Designing a nanobody against a RelE/StbE family toxin

The target is a type II toxin-antitoxin system mRNA interferase toxin of the RelE/StbE family, from the Parcubacteria group.

Target sequence: MGRLVSVIYTRKARKDLQKIDRTISKRIVETIKRYTEEDPLKNAKQLKEPFEGLYRYRIGDYRAIFGYNDSGKIIIITIITIKHRRKVYKN

Starting nanobody, numbered sequentially along the chain: QVQLVESGGGSVQAGGSLRLSCAASGYTDSILAMGWFRQAPGKEREGVAALTIATGNTYYADSVKGRFTVSLDNAKNTVYLQMNSLKPEDTALYYCAALAVVRGPGGGYYEEIYWGQGTQVTVSA

Backbone model:
């Protein structure tokens, strides 16, 4: 039996989603749900020191930064921000 | 641009306490989390504690859980590290760090970490 996984969106993350096209934002939320149901850290990349307690998902052209808390019986995923990924263009 | 100014380092005997402060200025609205990092001589740098601004949620390295507390004064954009029950192995240069998501020249966003200058904590046996 897997543990309960709870996904919480911060006010900042909710505001970020409101700025994104509705169809895209729904896909982002659905993708996050799927990732967290499988194995929350499988599709994640850990942020660099000293913020190793934070992780990110890549979802198409977007990046979601989240916190991970494992109390043993429940895993809490807190989505902090969702932003368009950095694009690298050279002149 | 984010600027960080630390204070509160010093020398104490084992079992003692110190409180570090880190005041942030500049583009502080871009900051997602603030935290503390330390490096002892001959050791790799390690994250100590961090606090997520939007939620107040905290993270602690296992080596400091129960002894250190990170907190935030939102009105002053200042993060604190209360260090209790200090041990000689806590001796290190402590850095304040701020994690920000900033917009790059091409219009995308990336993570940037801003660092303070560091403050020395020395714990004698």
């Amino acid at each position: 039996m897997g543990r309960l996984v709870s996904v919480i969106y911060t006010r900042k993350a909710r505001k970020d989603l409101q700025k994104i096209d509705r169809t895209i934002s729904k896909r982002i939320v659905e993708t996050i749900k799927r990732y967290t149901e499988e194995d929350p850290l499988k599709n994640a990349k850990q942020l660099k020191e000293p913020f190793e307690g934070l992780y990110r998902y890549r979802i198409g052209d977007y990046r979601a930064i989240f916190g991970y808390n494992d109390s043993g019986k429940i895993i809490i995923i807190t989505i902090i921000t969702i932003k368009h990924r950095r694009k690298v263009y050279k002149n | 641009q984010v600027q960080l100014v630390e204070s509160g380092g010093g020398s104490v005997q084992a079992g003692g306490s110190l409180r570090l402060s880190c005041a942030a200025s500049g583009y502080t609205d871009s900051i997602l989390a603030m935290g503390w990092f330390r490096q002892a001589p001959g050791k790799e740098r390690e994250g100590v504690a961090a606090l997520t601004i939007a939620t107040g949620n905290t993270y602690y390295a296992d080596s400091v859980k129960g002894r250190f507390t990170v907190s935030l004064d939102n009105a002053k954009n200042t993060v604190y590290l209360q260090m209790n029950s200090l041990k000689p192995e806590d001796t290190a240069l402590y850095y304040c760090a701020a994690l920000a998501v900033v917009r790059g020249p091409g219009g995308g966003y990336y993570e940037e970490i801003y660092w303070g200058q560091g403050t020395q904590v020395t714990v004698s046996a």

Every structure and binding outcome here is a computed prediction, with no measurement behind it.

1. Can you tell me whether G108→R makes the nanobody a weaker predicted binder? Result: Yes, a weaker one, so the starting design remains the incumbent. G108, in CDR3, only grazes target H84 and R86, and with arginine there the binder cannot be placed reliably. This stretch of the target is rich in basic residues, so the added positive charge is probably repelled.

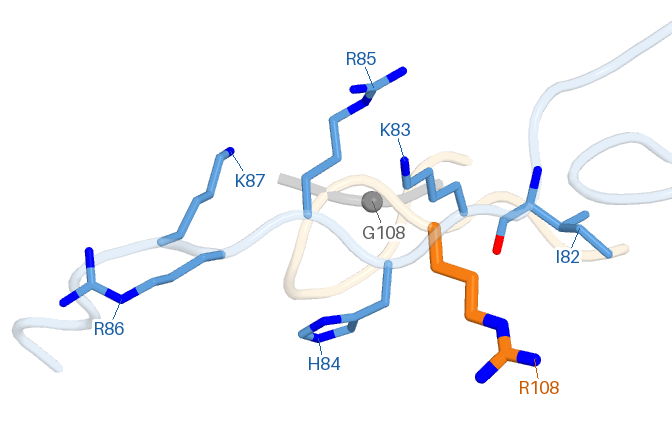
G108→R near target H84, R85, R86 and K87, with the old side chain gray, the new one orange and target residues blue. These views use one predicted model apiece and draw its polar contacts as dashes; the text counts only contacts that most of the models share.

2. Suppose Y59→N is present. Would we expect a poorer binder? Result: No, a better one, which becomes the incumbent. The CDR2 tyrosine makes no lasting contact, whereas asparagine hydrogen bonds to target E52 and the backbone of target P50. The short amide seems to put its polar atoms where the long ring cannot.

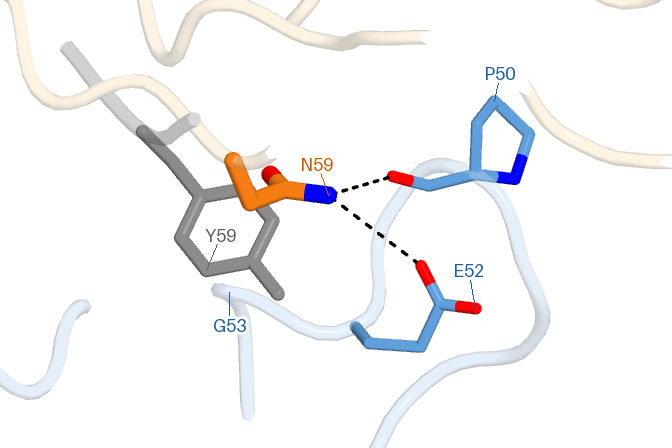
Y59→N beside target P50, E52 and G53.

3. Does L99→Q strengthen the binder's modelled hold on the target? Result: No, predicted binding gets much weaker. L99, in CDR3, rests against target L47 and F51, and glutamine leaves no trustworthy complex. A polar amide is probably costly to bury against these greasy side chains.

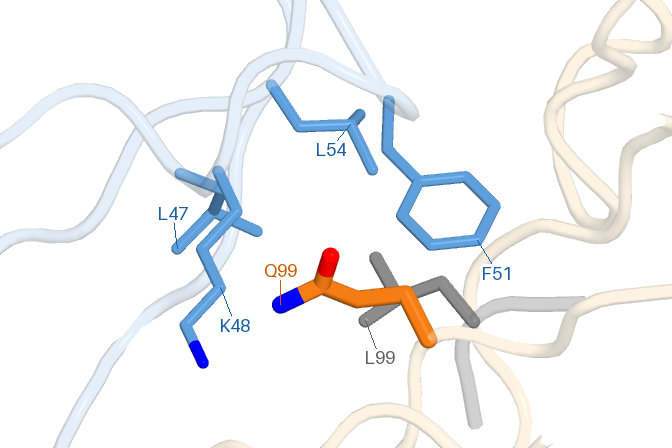
L99→Q among target L47, K48, F51 and L54.

4. Would you say A97→W weakens predicted binding? Result: Yes, greatly. The small methyl group of A97, in CDR3, lies against target F51, while the tryptophan variant finds no dependable position. There is likely no room for an indole where the target's ring comes so close.

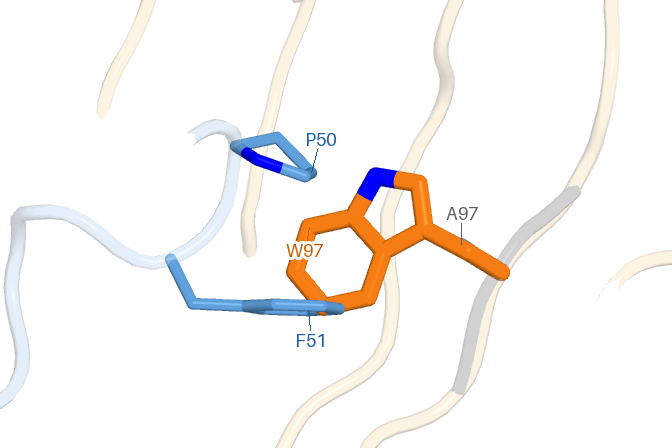
A97→W laid onto the earlier design's pose, with target P50 and F51.

5. Suppose we make G35→W. Would the binder be poorer in the prediction? Result: Yes, far poorer. G35, in CDR1, just brushes target P50 and F51, and tryptophan leaves the docking uncertain. Light contact need not mean spare room: the absence of a side chain may be what lets the target approach.

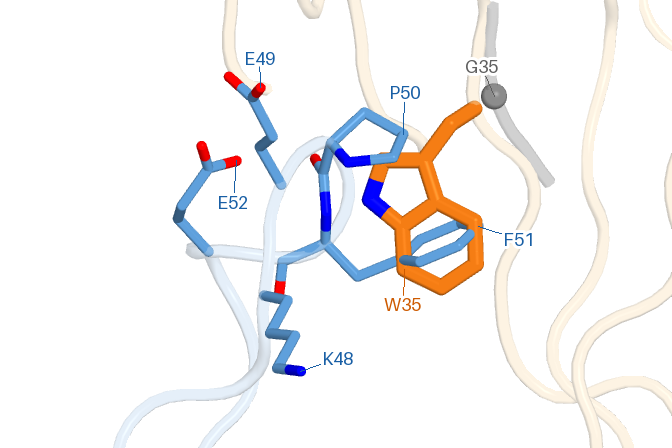
G35→W overlaid on the earlier design's pose, with target K48 through E52.

6. Does D29→W tighten the predicted grip? Result: No, it loosens it sharply. D29, in CDR1, has only a glancing contact with target K12, and no convincing complex emerges with tryptophan. Losing a negative charge near the lysine could matter, as could the added bulk, but so faint a contact does not explain so large a loss.

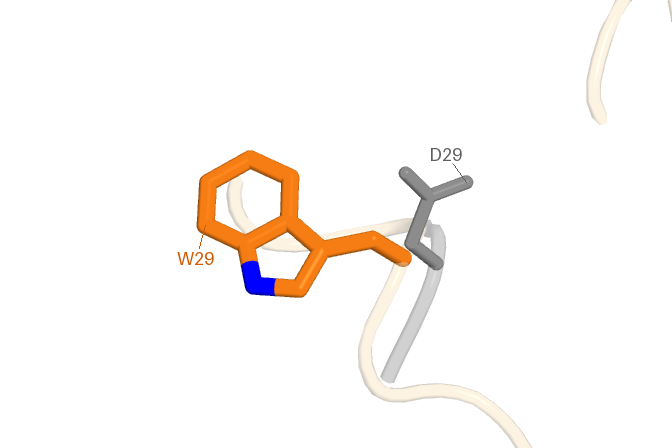
D29→W, with no target residue close enough to be drawn.

7. Can you tell whether A33→G gives a weaker binder in the model? Result: Yes, a much weaker one. A33, in CDR1, presses on target F51, which glycine hardly reaches. Removing the methyl group probably opens a gap beside the ring, and may also make the binder's backbone more flexible.

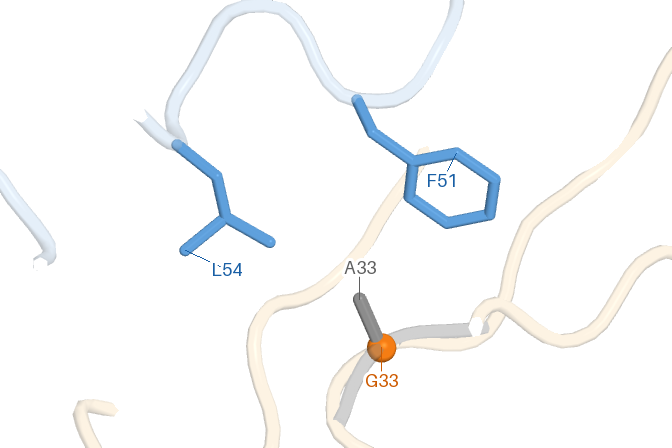
A33→G next to target F51 and L54.

8. Suppose L99→F is present. Would predicted binding suffer? Result: No, it improves greatly, and F99 joins N59 in the incumbent. Phenylalanine keeps this CDR3 position's contacts with target L47 and F51 and also reaches target L54. Elsewhere, binder E111 stops leaning on target I65. Fuller coverage of the hydrophobic patch by the larger ring appears to outweigh that loss.

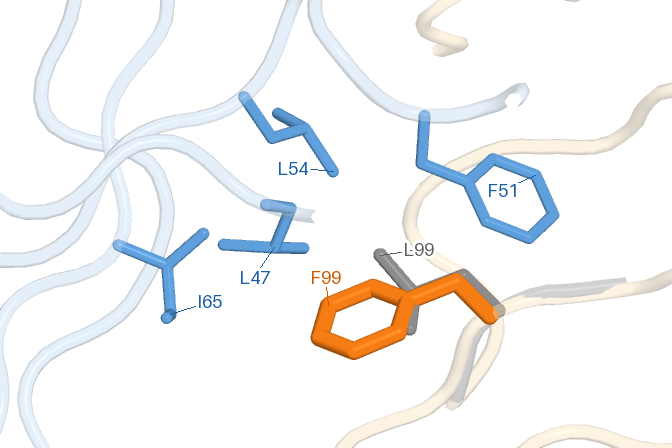
L99→F among target L47, F51, L54 and I65.

9. Does A54→V strengthen the computed hold? Result: No, it weakens it. A54, in CDR2, sits against target I80, whereas valine meets target T10 instead. The branched side chain may fit poorly in alanine's place, trading a hydrophobic partner for a more polar one.

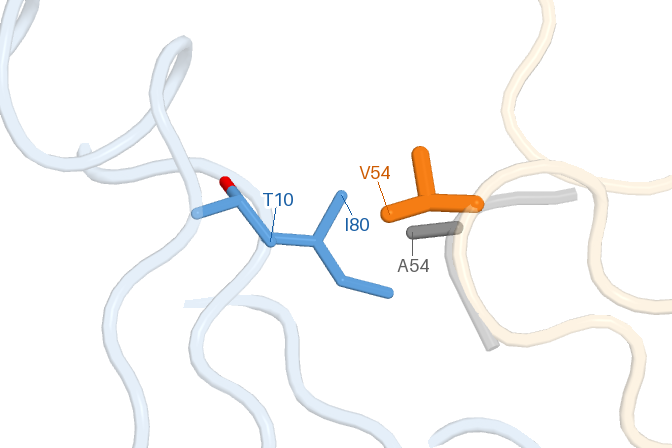
A54→V with target T10 and I80.

10. Do you think Y109→H makes a weaker predicted binder? Result: Not weaker, just about equivalent, and the incumbent keeps Y109. Both residues at this CDR3 position lie against target K83 and pair backbone to backbone with target H84. With histidine, the binder's backbone also hydrogen bonds to target R63 and the backbone of target R86, without evident benefit. Much of the interaction is through the main chain, which may be why either ring serves.

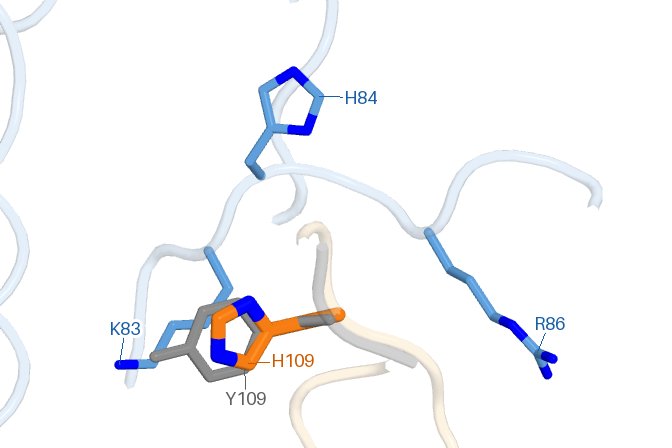
Y109→H alongside target K83, H84 and R86.

11. Suppose we introduce G108→F. Would we expect a poorer binder? Result: No, one about as good as before, and G108 stays. Glycine here in CDR3 skims target H84, R86 and K87, while phenylalanine settles against these and target R85. Extra contact with this polar surface apparently earns little. Since a bulky ring is tolerated, arginine's trouble in trial 1 looks more like charge than size.

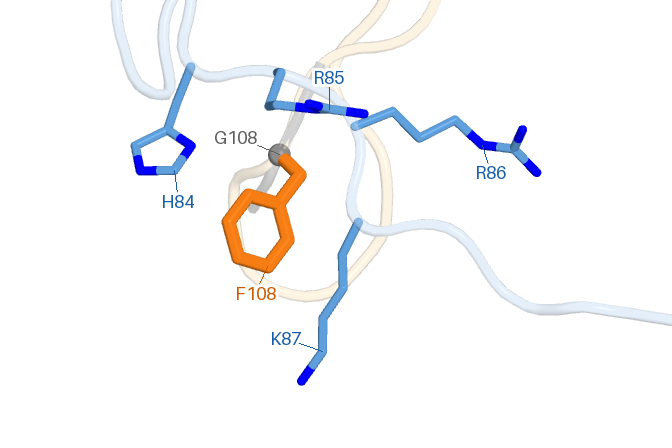
G108→F beside target H84, R85, R86 and K87.

12. Does G35→L give the binder a firmer predicted hold? Result: No, a far weaker one. The CDR1 glycine lightly touches target F51, and the leucine variant has no reliable placement. Leucine would suit a phenylalanine neighbour chemically, so its failure, together with tryptophan's, points to a lack of space.

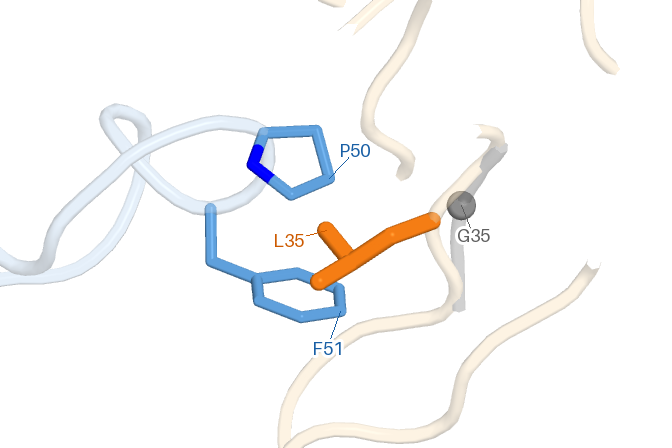
G35→L laid onto the earlier design's pose, with target P50 and F51.

13. Can you tell me whether A50→R weakens modelled binding? Result: Yes, severely. Binder A50, in CDR2, nestles against target P50 and F51, and with arginine the arrangement of the two proteins becomes uncertain. Although target E49 and E52 offer negative charge nearby, a long, charged side chain probably cannot fit this close nonpolar contact.

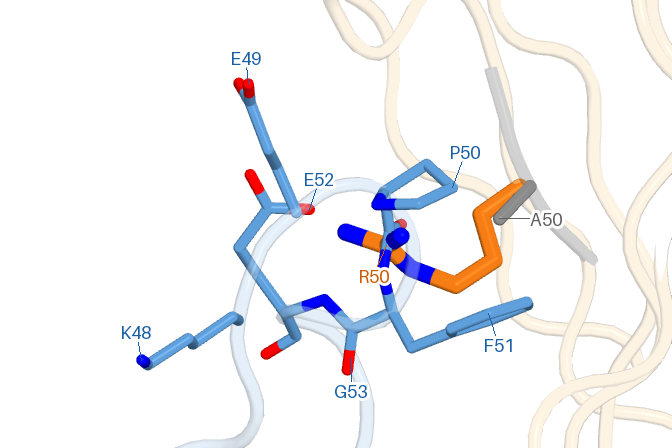
A50→R overlaid on the earlier design's pose, with target K48 through G53.

14. Suppose N57→Q is present. Would the predicted binding be poorer? Result: No, about the same, and N57 is retained. The CDR2 asparagine hydrogen bonds to target N69, whereas the longer glutamine merely grazes target G53 and Y68. Binder N59 gains packing against target E52 but loses its bond to the backbone of target P50. Binder framework residues F37 and G47 lose their contacts with target E49. These shifts do not readily explain the even outcome.

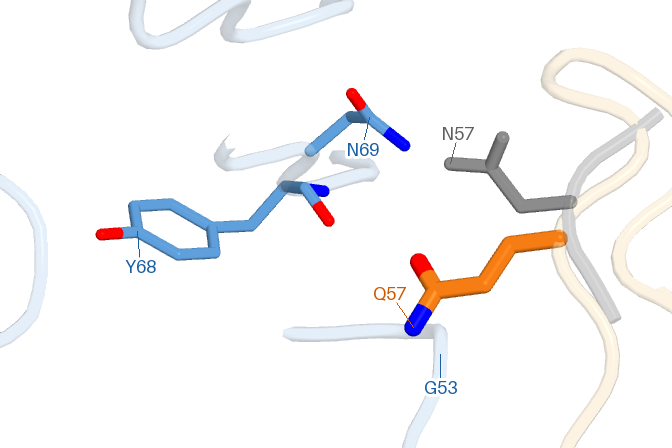
N57→Q near target G53, Y68 and N69.

15. Does F99→D strengthen predicted binding? Result: No, it weakens it drastically. The CDR3 phenylalanine covers target L47, F51 and L54, and aspartate yields no credible complex. A short, charged side chain presumably cannot cover this patch and resists being buried. With glutamine also failing, the position appears to need a hydrophobic residue.

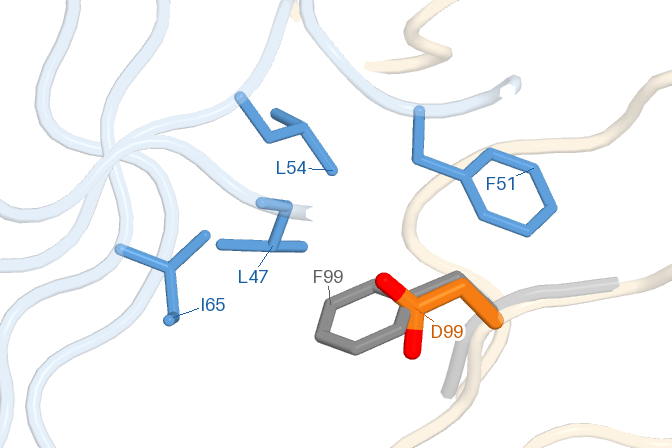
F99→D laid onto the earlier design's pose, with target L47, F51, L54 and I65.

16. Would you say G104→S makes a weaker predicted binder? Result: Stronger, in fact, and the variant becomes the incumbent. G104, in CDR3, scarcely meets target V88, while serine rests against target R86. Binder E111 meanwhile loses its salt bridge to target R63. The new contact, perhaps helped by a less flexible loop, seems to more than compensate.

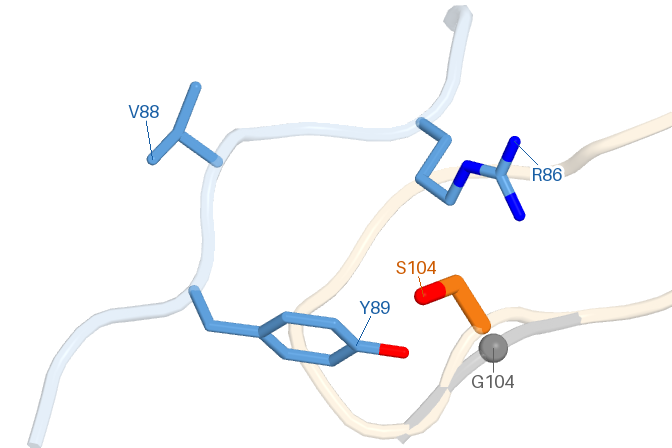
G104→S near target R86, V88 and Y89.

The best design overall carries Y59→N/L99→F/G104→S. It is predicted to bind far better than the starting nanobody, and its interface is modelled with confidence.

Final sequence: QVQLVESGGGSVQAGGSLRLSCAASGYTDSILAMGWFRQAPGKEREGVAALTIATGNTNYADSVKGRFTVSLDNAKNTVYLQMNSLKPEDTALYYCAAFAVVRSPGGGYYEEIYWGQGTQVTVSA

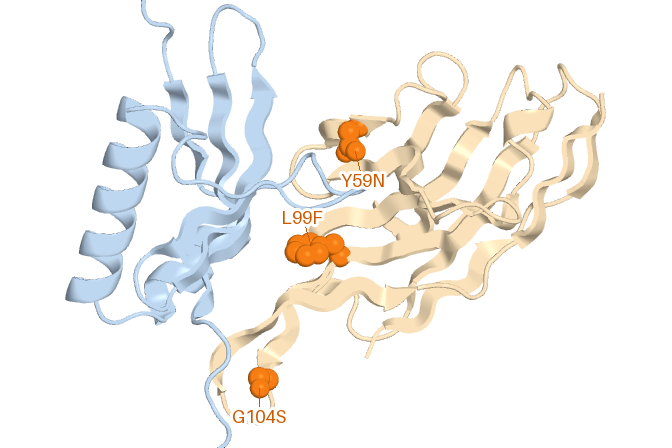
The final complex, with the target pale blue, the binder pale orange and the side chains from Y59→N/L99→F/G104→S as orange spheres.

What, then, does this target want from a binder? The predictions favor a close nonpolar fit around target F51 and its neighbours L47, P50 and L54. Binder position 99 does best with a large hydrophobic side chain, phenylalanine beating leucine. Around the same target ring, they favor keeping the binder's small A33, G35, A50 and A97. Nearby, binder position 59 benefits from a short amide that hydrogen bonds to target P50 and E52, and binder position 54 prefers alanine to valine.

A second contact area runs along target K83 to K87, where binder G107 and Y109 form backbone hydrogen bonds and serine is favored over glycine at binder position 104. Histidine at 109 or phenylalanine at 108 is tolerated without gain. Binder L32 and I113 supply further packing, and binder E111 forms a salt bridge with target R56, though no substitution tests these.

The predictions argue against polar or charged residues at binder position 99, bulky ones at 35, 50 or 97, glycine at 33, tryptophan at 29, and arginine at 108 beside the target's basic loop.